The target was the bacterial Immunity MXAN-0049 protein domain-containing protein.

Target sequence: MLLESTGPELVCRQFKEVLETQVQDIQFFDVDLFCGNEKIDGFYAMNVPHLMKCIDLENSEFRLMNFDRNNPDYMFYYMKLRRNLFDNNKTDIVRCEEMHRSIVVSEKIKTALFAAGLKGLQFSDSIDMTPKERTIYERI

Starting minibinder sequence: MKVYILRKEKKLNIPGYEGSKVTKLVYSKKEDENTYVKVLTVELPDGKEITFTVKITITKDAPIPEHELKGDPIPFFI

The two are predicted to dock like this:
Amino acid sequence: MLLESTGPELVCRQFKEVLETQVQDIQFFDVDLFCGNEKIDGFYAMNVPHLMKCIDLENSEFRLMNFDRNNPDYMFYYMKLRRNLFDNNKTDIVRCEEMHRSIVVSEKIKTALFAAGLKGLQFSDSIDMTPKERTIYERI
Amino acid sequence: MKVYILRKEKKLNIPGYEGSKVTKLVYSKKEDENTYVKVLTVELPDGKEITFTVKITITKDAPIPEHELKGDPIPFFI
Repeated sequence: MLLESTGPELVCRQFKEVLETQVQDIQFFDVDLFCGNEKIDGFYAMNVPHLMKCIDLENSEFRLMNFDRNNPDYMFYYMKLRRNLFDNNKTDIVRCEEMHRSIVVSEKIKTALFAAGLKGLQFSDSIDMTPKERTIYERI
Repeated sequence: MKVYILRKEKKLNIPGYEGSKVTKLVYSKKEDENTYVKVLTVELPDGKEITFTVKITITKDAPIPEHELKGDPIPFFI
């Protein structure tokens, strides 16, 4: 479940274990998690601290929300990933610098999550926030 | 090399709420440096809606400094 909100991403143990075997650039934290009055075990807070510019701005649709061109604040209507983001490095997961709520993963990570049988995940190379619905999602 | 934006579907996959989905984020705040509170409306598998509070406290036993935590976070309940 992804909601626009404050606080860390929460992931189950299986998700954490898959990522720990594949990448080193992720932080996991123990949490006390309550849903109502019930304590829930088996979830962890996740942080992806590695920022990378990920967005193909020429093929995206956005509005600038501030005047600082050195630190632009984008409001995306259609957000398209650049190609070949991970071609020359060993990083398989990053946080999108242009939109901090977005986590970007390699094909290797997508395949590993799929092979582990995790459910409820979607993968795409874009997000379309308009009624045009141009984005095709792979779901597992 | 293909890359992907990773997203979570709106379904809750936590014990007691399997098959439920979040229909509304009513309220979200950071109560202190390590504690986050969210109030959600959730549709149960039988179609009934409930509202409940999710409280998340990151413990100080984590080996990684919390100041490097960068999510503008959305609860993943994968």

All the structures and binding outcomes described here were computed, and none was measured.

## Design 1: I5L, L25F and P75A

In the binder, Ile5 on strand 1 lay against the target's Leu81, Ser126 and Ile127, Leu25 on strand 2 touched target Ser5, and loop residue Pro75 had no lasting contact. Per the model, I5L, L25F and P75A together probably left recognition of the target intact, and the starting design remained the incumbent.

Leu5 kept the same neighbours and added target Met79, while Phe25 and Ala75 only grazed the target. Small gains and losses may have cancelled.

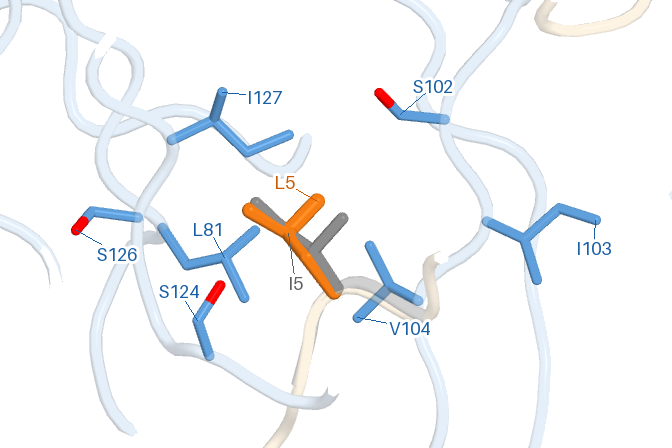
I5L near target Leu81, Ser126 and Ile127, with the old side chain in gray, the new one in orange and target residues in blue. These views use one predicted model apiece and draw its polar contacts as dashes; the description keeps to bonds found in a majority of the models.

## Design 2: T51I, E66N and H67E

The binder's Thr51, on strand 4, and loop residues Glu66 and His67 all lacked steady contact with the target. The variant carrying T51I, E66N and H67E was predicted to bind more strongly than the incumbent, and all three mutations were carried forward.

Asn66 hydrogen-bonded to target Asn47, Ile51 brushed target Phe34, Cys35 and Gly36, and Glu67 found no partner. The binder also shifted: its Tyr17 reached target Cys35, Glu38 and Ile40, and its Thr57 backbone paired with target Asp30 instead of Asp32. This design alone could not show which mutation mattered.

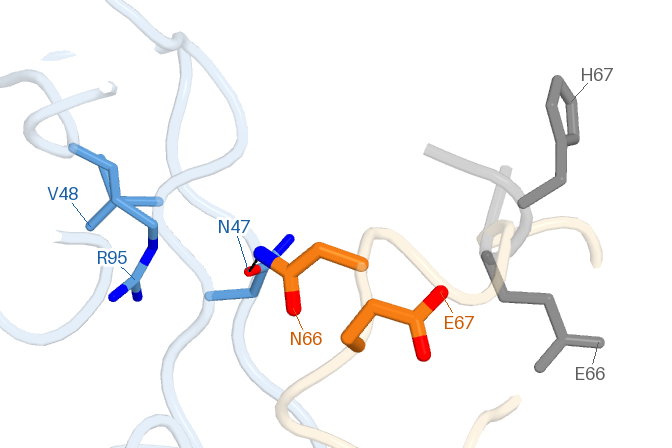
H67E and E66N near target Asn47, Val48 and Arg95, with the old binder laid onto the new pose.

## Design 3: K38L

Lys38, on binder strand 3, rested against target Pro8. Applied to this binder, K38L was predicted to be detrimental to binding, and it was dropped.

Leu38 had no stable contact with the target, and the backbone bond between binder Thr57 and target Asp30 disappeared. Lysine's long hydrocarbon stem can pack against a proline ring, and the shorter, branched leucine perhaps lacked the reach.

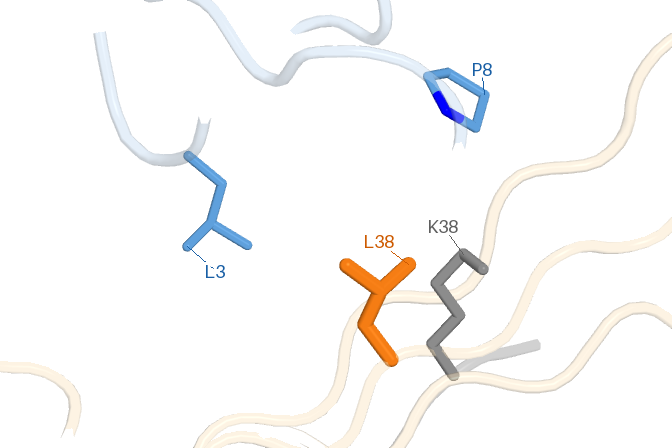
K38L with target Leu3 and Pro8.

## Design 4: Y4Q, R7P and I51Y

On binder strand 1, Tyr4 lay against target Glu107, Lys110 and Phe123 and paired with the Val105 backbone. Binder Arg7 paired with target Gln122, touched Ile127 and hydrogen-bonded to Tyr137, while binder Ile51 skimmed the target around Cys35. With Y4Q, R7P and I51Y engineered in, the binder was expected to be a far looser partner, so the incumbent stayed.

The pose moved, Gln4 and Pro7 both lost their backbone pairing, and Tyr51 remained peripheral. Proline has no amide hydrogen to donate to a neighbouring strand, and glutamine lacks a broad ring for packing. Disruption of strand 1 was thus a likely cause, though no mutation was isolated.

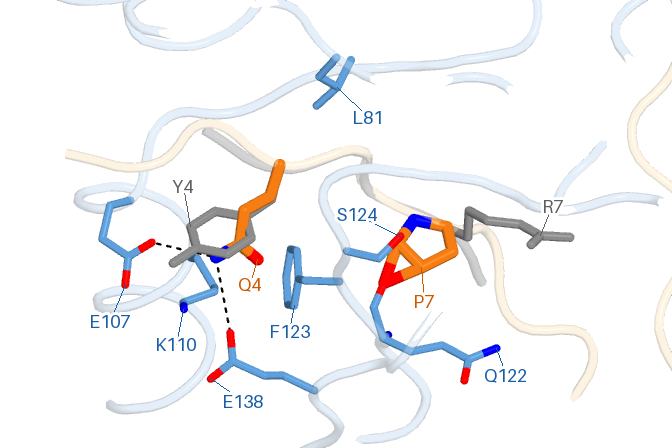
Y4Q and R7P among target Glu107, Lys110, Gln122 and Phe123.

## Design 5: Y4F

Besides packing against the target, binder Tyr4 made a side-chain hydrogen bond to Glu107 on a target helix. Per the model, Y4F probably impaired recognition of the target, and it was not kept.

Phe4 preserved the ring contacts and the backbone pairing, but had no hydroxyl for that bond. This was the simplest explanation, although binder Tyr17 and Thr57 also lost contacts elsewhere.

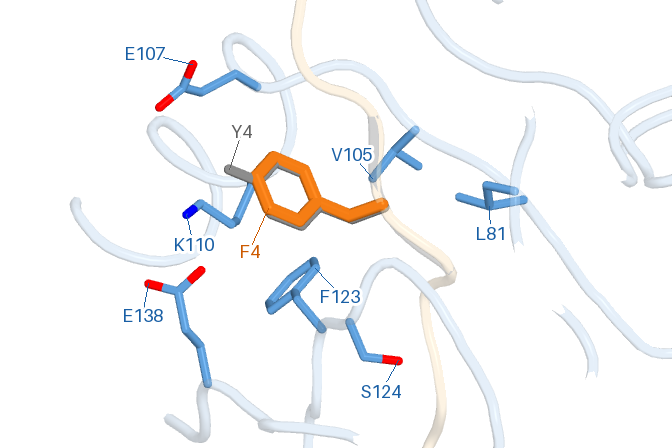
Y4F beside target Val105, Glu107, Lys110 and Phe123.

## Design 6: E68G

Binder loop residue Glu68 touched target Thr6 and Gly7 and formed a salt bridge with Arg95. The E68G variant's computed binding was on par with that of the incumbent, which stayed in place.

Gly68 retained none of those contacts. Salt bridges on a surface often yield little, because both charges must give up favourable interactions with water, and that may have applied here.

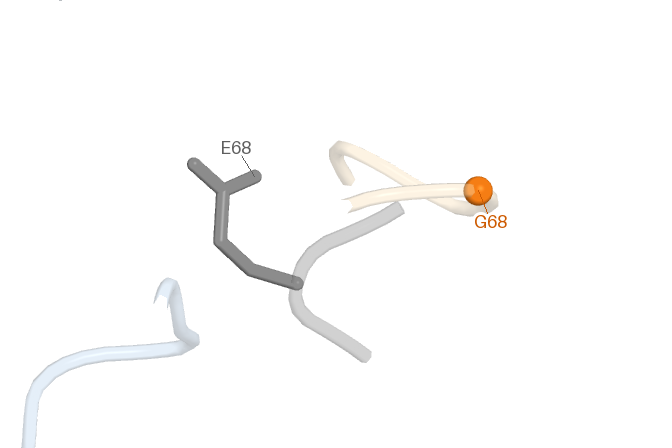
E68G with the old binder laid onto the new pose and no target residue near enough to draw.

## Design 7: I51L

Binder Ile51 made only glancing contact with target Phe34, Cys35 and Gly36. With I51L built in, the binder was modelled as an essentially unchanged partner, and Ile51 was retained.

Leu51 brushed the same residues. The two side chains share their size and hydrophobicity, and so loose a contact probably did not distinguish their shapes.

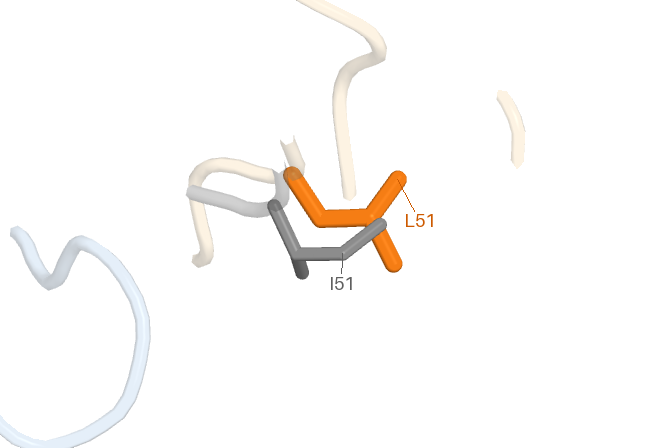
I51L, with no target residue close enough to be drawn.

## Design 8: L6F, I56R and D72L

Leu6 on binder strand 1 sat among target Phe15, Val105, Leu121 and Phe123. Ile56 on binder strand 4 touched target Pro8, Val31 and Ala45, and binder loop residue Asp72 touched target Gly7. Together, L6F, I56R and D72L were predicted to be highly detrimental to binding, and they were discarded.

In a shifted pose, Phe6 kept its neighbours and also packed against target Ile103. Arg56 left target Pro8 and Ala45 to lie on Phe29 and Val31, while Leu72 scarcely reached target His100. A charge on a nonpolar patch and crowding by the larger ring were both plausible causes, and they could not be separated.

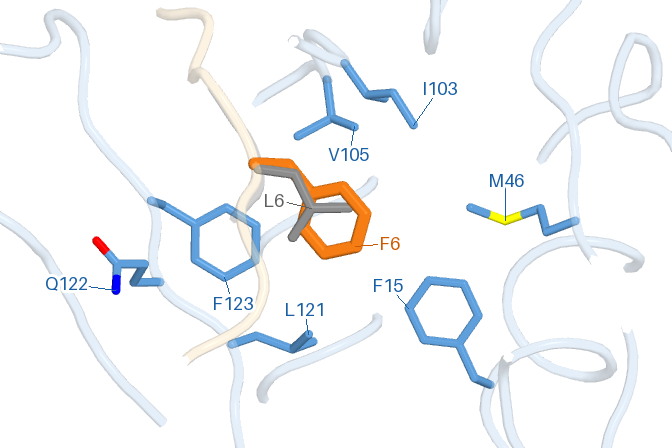
L6F among target Phe15, Ile103, Val105, Leu121 and Phe123.

## Design 9: R7N, T57S and F76N

The binder's Arg7, Thr57 and Phe76, on strands 1, 4 and 5, made backbone hydrogen bonds with target Gln122, Asp30 and Leu10, respectively. Per the model, R7N, T57S and F76N probably impaired recognition, and the incumbent stood.

Asn7 kept its pairing and hydrogen-bonded to target Ser124 instead of Tyr137, but Ser57 and Asn76 lost their backbone bonds. Serine and asparagine favour strands less than threonine and phenylalanine do, which may explain how side-chain changes undid backbone contacts.

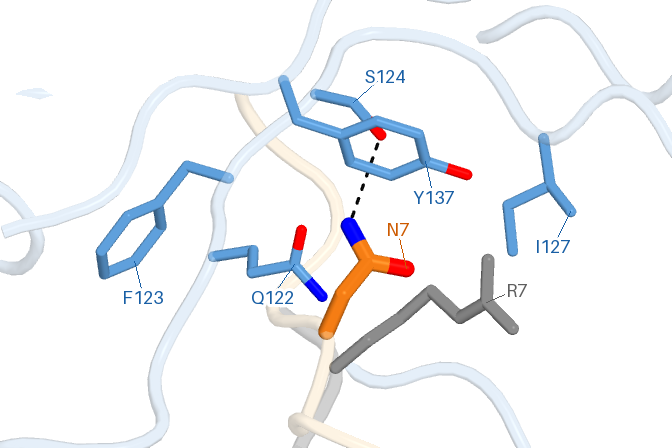
R7N near target Gln122, Ser124, Ile127 and Tyr137.

## Design 10: F52I, V54L and I58F

Along binder strand 4 and the following loop, Phe52 touched target Leu33, Cys35 and Ile40, Val54 touched target Leu10, and Ile58 touched target Phe29. The variant with F52I, V54L and I58F had weaker predicted binding than the incumbent and was set aside.

Ile52 held only target Cys35, Leu54 added target Val31 and Leu33, and Phe58 stayed on target Phe29. Binder Thr57 and Ile78 lost backbone bonds to the target. Redistributing bulk may have seated the strands less well, despite the extra contacts at position 54.

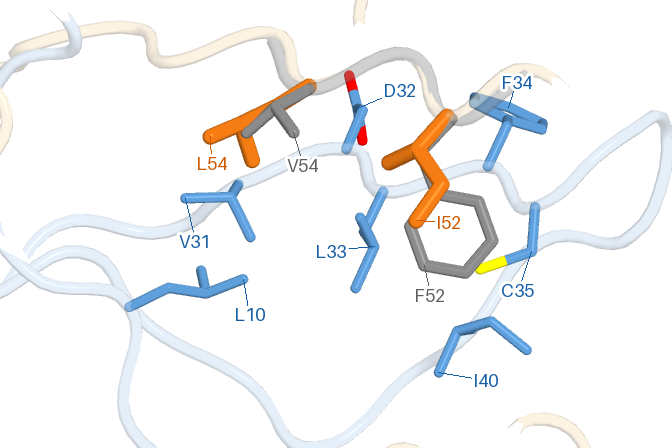
V54L and F52I against target Leu10, Val31, Leu33, Cys35 and Ile40.

## Design 11: R7E

The side chain of binder Arg7 lay on target Ile127 and hydrogen-bonded to Tyr137. With R7E introduced, the binder was expected to be a looser partner, so arginine stayed.

Glu7 kept the backbone pairing with target Gln122 and added a side-chain bond to it, but lost the Tyr137 bond and sat near target Glu4. Repulsion between the two acids probably contributed.

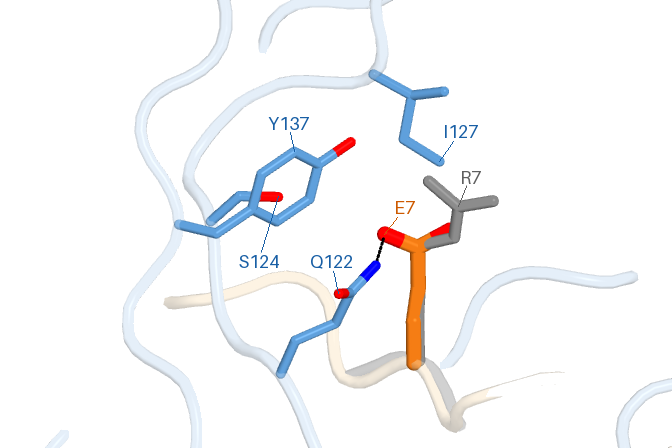
R7E with target Gln122, Ser124, Ile127 and Tyr137.

## Design 12: I51T

I51T returned binder Ile51, in light contact with target Phe34, Cys35 and Gly36, to its starting identity. The mutation was predicted to be detrimental to binding and was not adopted.

This reversal suggested that T51I had contributed to the gain in design 2. Thr51 grazed the same residues, so its own contacts did not explain the result. Since leucine had been tolerated, a hydrophobic side chain here may have helped indirectly.

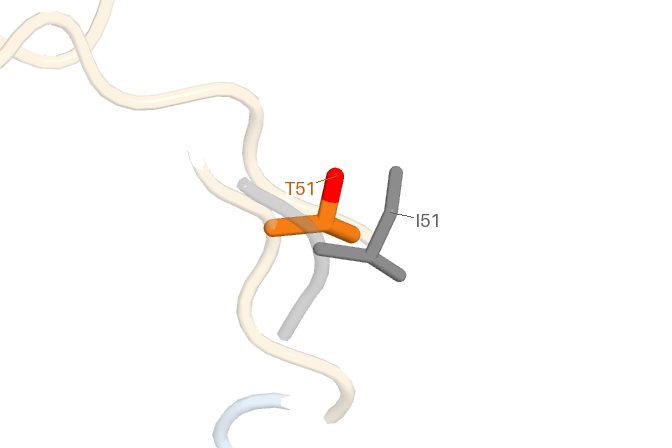
I51T, with no target residue within drawing distance.

## Design 13: P73G

Pro73, in the binder loop before strand 5, leaned on target Leu3 and Glu4. Per the model, P73G probably enhanced recognition of the target, and this design became the incumbent.

Gly73 only brushed target Thr6 and Gly7, and binder Phe52 lost some packing. However, binder Phe76, Ile51 and Tyr17 gained hydrogen bonds to the backbones of target Pro8, Gly36 and Cys35, respectively. Replacing rigid proline with flexible glycine may have let strand 5 pair more fully.

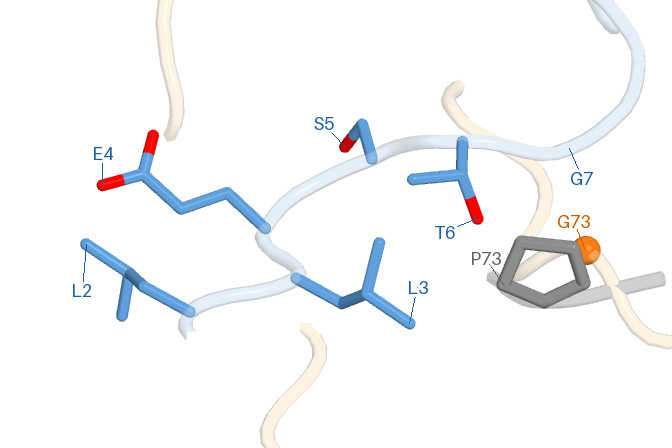
P73G beside the target stretch from Leu2 to Gly7.

## Design 14: Y4F, P63K and E68Q

Binder Tyr4 still hydrogen-bonded to target Glu107. In the binder's long loop, Pro63 had no regular partner and Glu68 touched target Thr6 and Gly7. The variant with Y4F, P63K and E68Q was computed to bind on par with the incumbent and did not replace it.

Phe4 again lacked the Glu107 bond, and Gln68 kept the old contacts. Lys63 made backbone hydrogen bonds to target Gln27 and Asn47 and lay against Gln27 and Pro49. The loop mutations may have offset Y4F, although the incumbent had also changed since design 5.

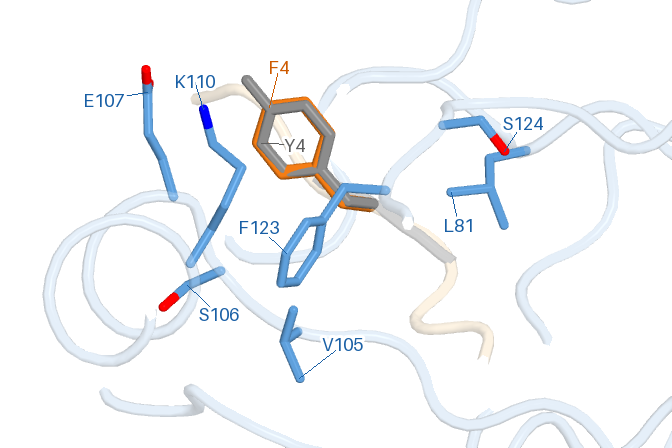
Y4F near target Glu107, Lys110, Phe123 and Ser124.

## Design 15: I56L

Ile56, on binder strand 4, now rested on target Pro8 and Ala45. With I56L engineered in, the binder was predicted to be a far looser partner, and isoleucine was kept.

Leu56 held target Ala45 but traded Pro8 for Phe29 and Val31, while binder Ile58 lost its contact with Phe29 and binder Tyr17 lost its hydrogen bonds to the target. Arg56 had moved similarly in design 8. Shape therefore seemed to matter beyond hydrophobicity, perhaps because isoleucine's branch next to the backbone suited both the strand and this patch.

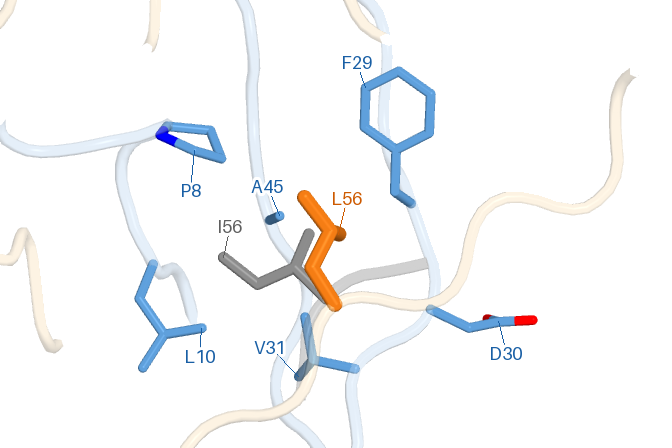
I56L among target Pro8, Phe29, Val31 and Ala45.

## Design 16: Y4F, R7E and P63K

Binder Tyr4 and Arg7 hydrogen-bonded to target Glu107 and Tyr137, respectively, while Pro63 made no persistent contact. Applied together, Y4F, R7E and P63K were predicted to be detrimental to binding, and the incumbent remained.

Both hydrogen bonds vanished, although Glu7 gained one to target Gln122 and Lys63 again engaged target Gln27 and Asn47. Y4F and R7E had each been unfavourable alone, and the new loop contacts apparently could not compensate for both.

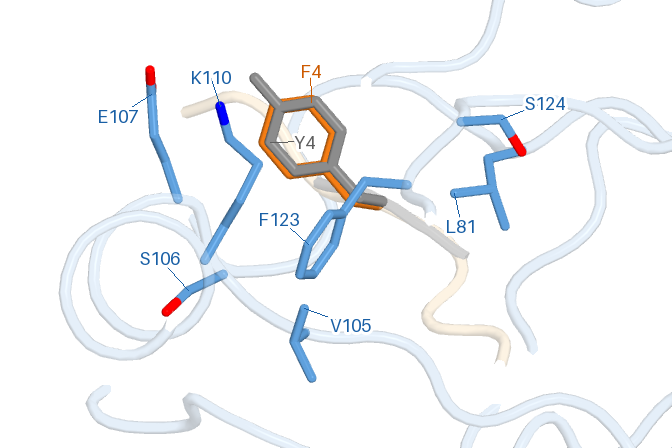
Y4F with target Val105, Glu107, Lys110 and Phe123.

## The final design and the target's preferences

Design 13 was the best overall. It carried T51I, E66N, H67E and P73G, had a confidently modelled interface, and was predicted to bind far better than the starting design.

Final sequence: MKVYILRKEKKLNIPGYEGSKVTKLVYSKKEDENTYVKVLTVELPDGKEIIFTVKITITKDAPIPNEELKGDGIPFFI

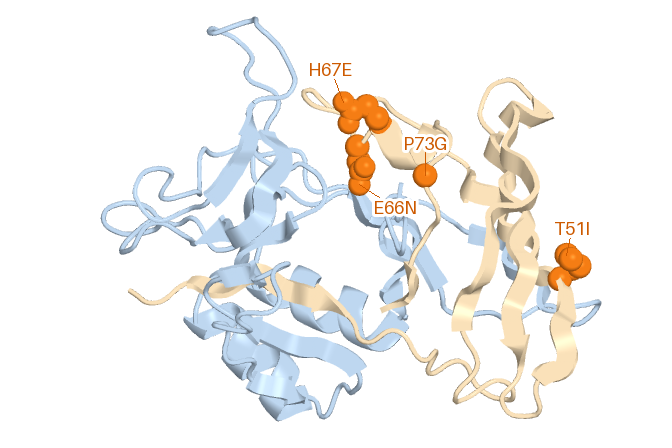
The whole final complex, with the target in pale blue, the binder in pale orange and side chains that differ from the start as orange spheres.

The predictions favoured a binder that paired its backbone with the target in three places: strand 1 along target residues 103–105 and 122–124, strand 4 along 30–36, and strand 5 along 8–12. Hydrophobic side chains accompanied that pairing, notably binder Leu6, Phe52, Val54, Phe77 and Ile78, though none of these was tested alone.

Single mutations gave the clearest guidance. In the binder, the model preferred tyrosine at 4, offering both a ring and a hydroxyl, and arginine over an acid at 7. It also preferred lysine over leucine at 38, isoleucine or leucine at 51, glycine over proline at 73 and, most strongly, isoleucine over leucine at 56. The side chain at 68 appeared dispensable.

The predictions argued against reshaping position 56, placing negative charge at 7 or removing the Tyr4 hydroxyl without compensation. Less directly, they also argued against putting proline or other poor strand formers where the binder's backbone paired with the target.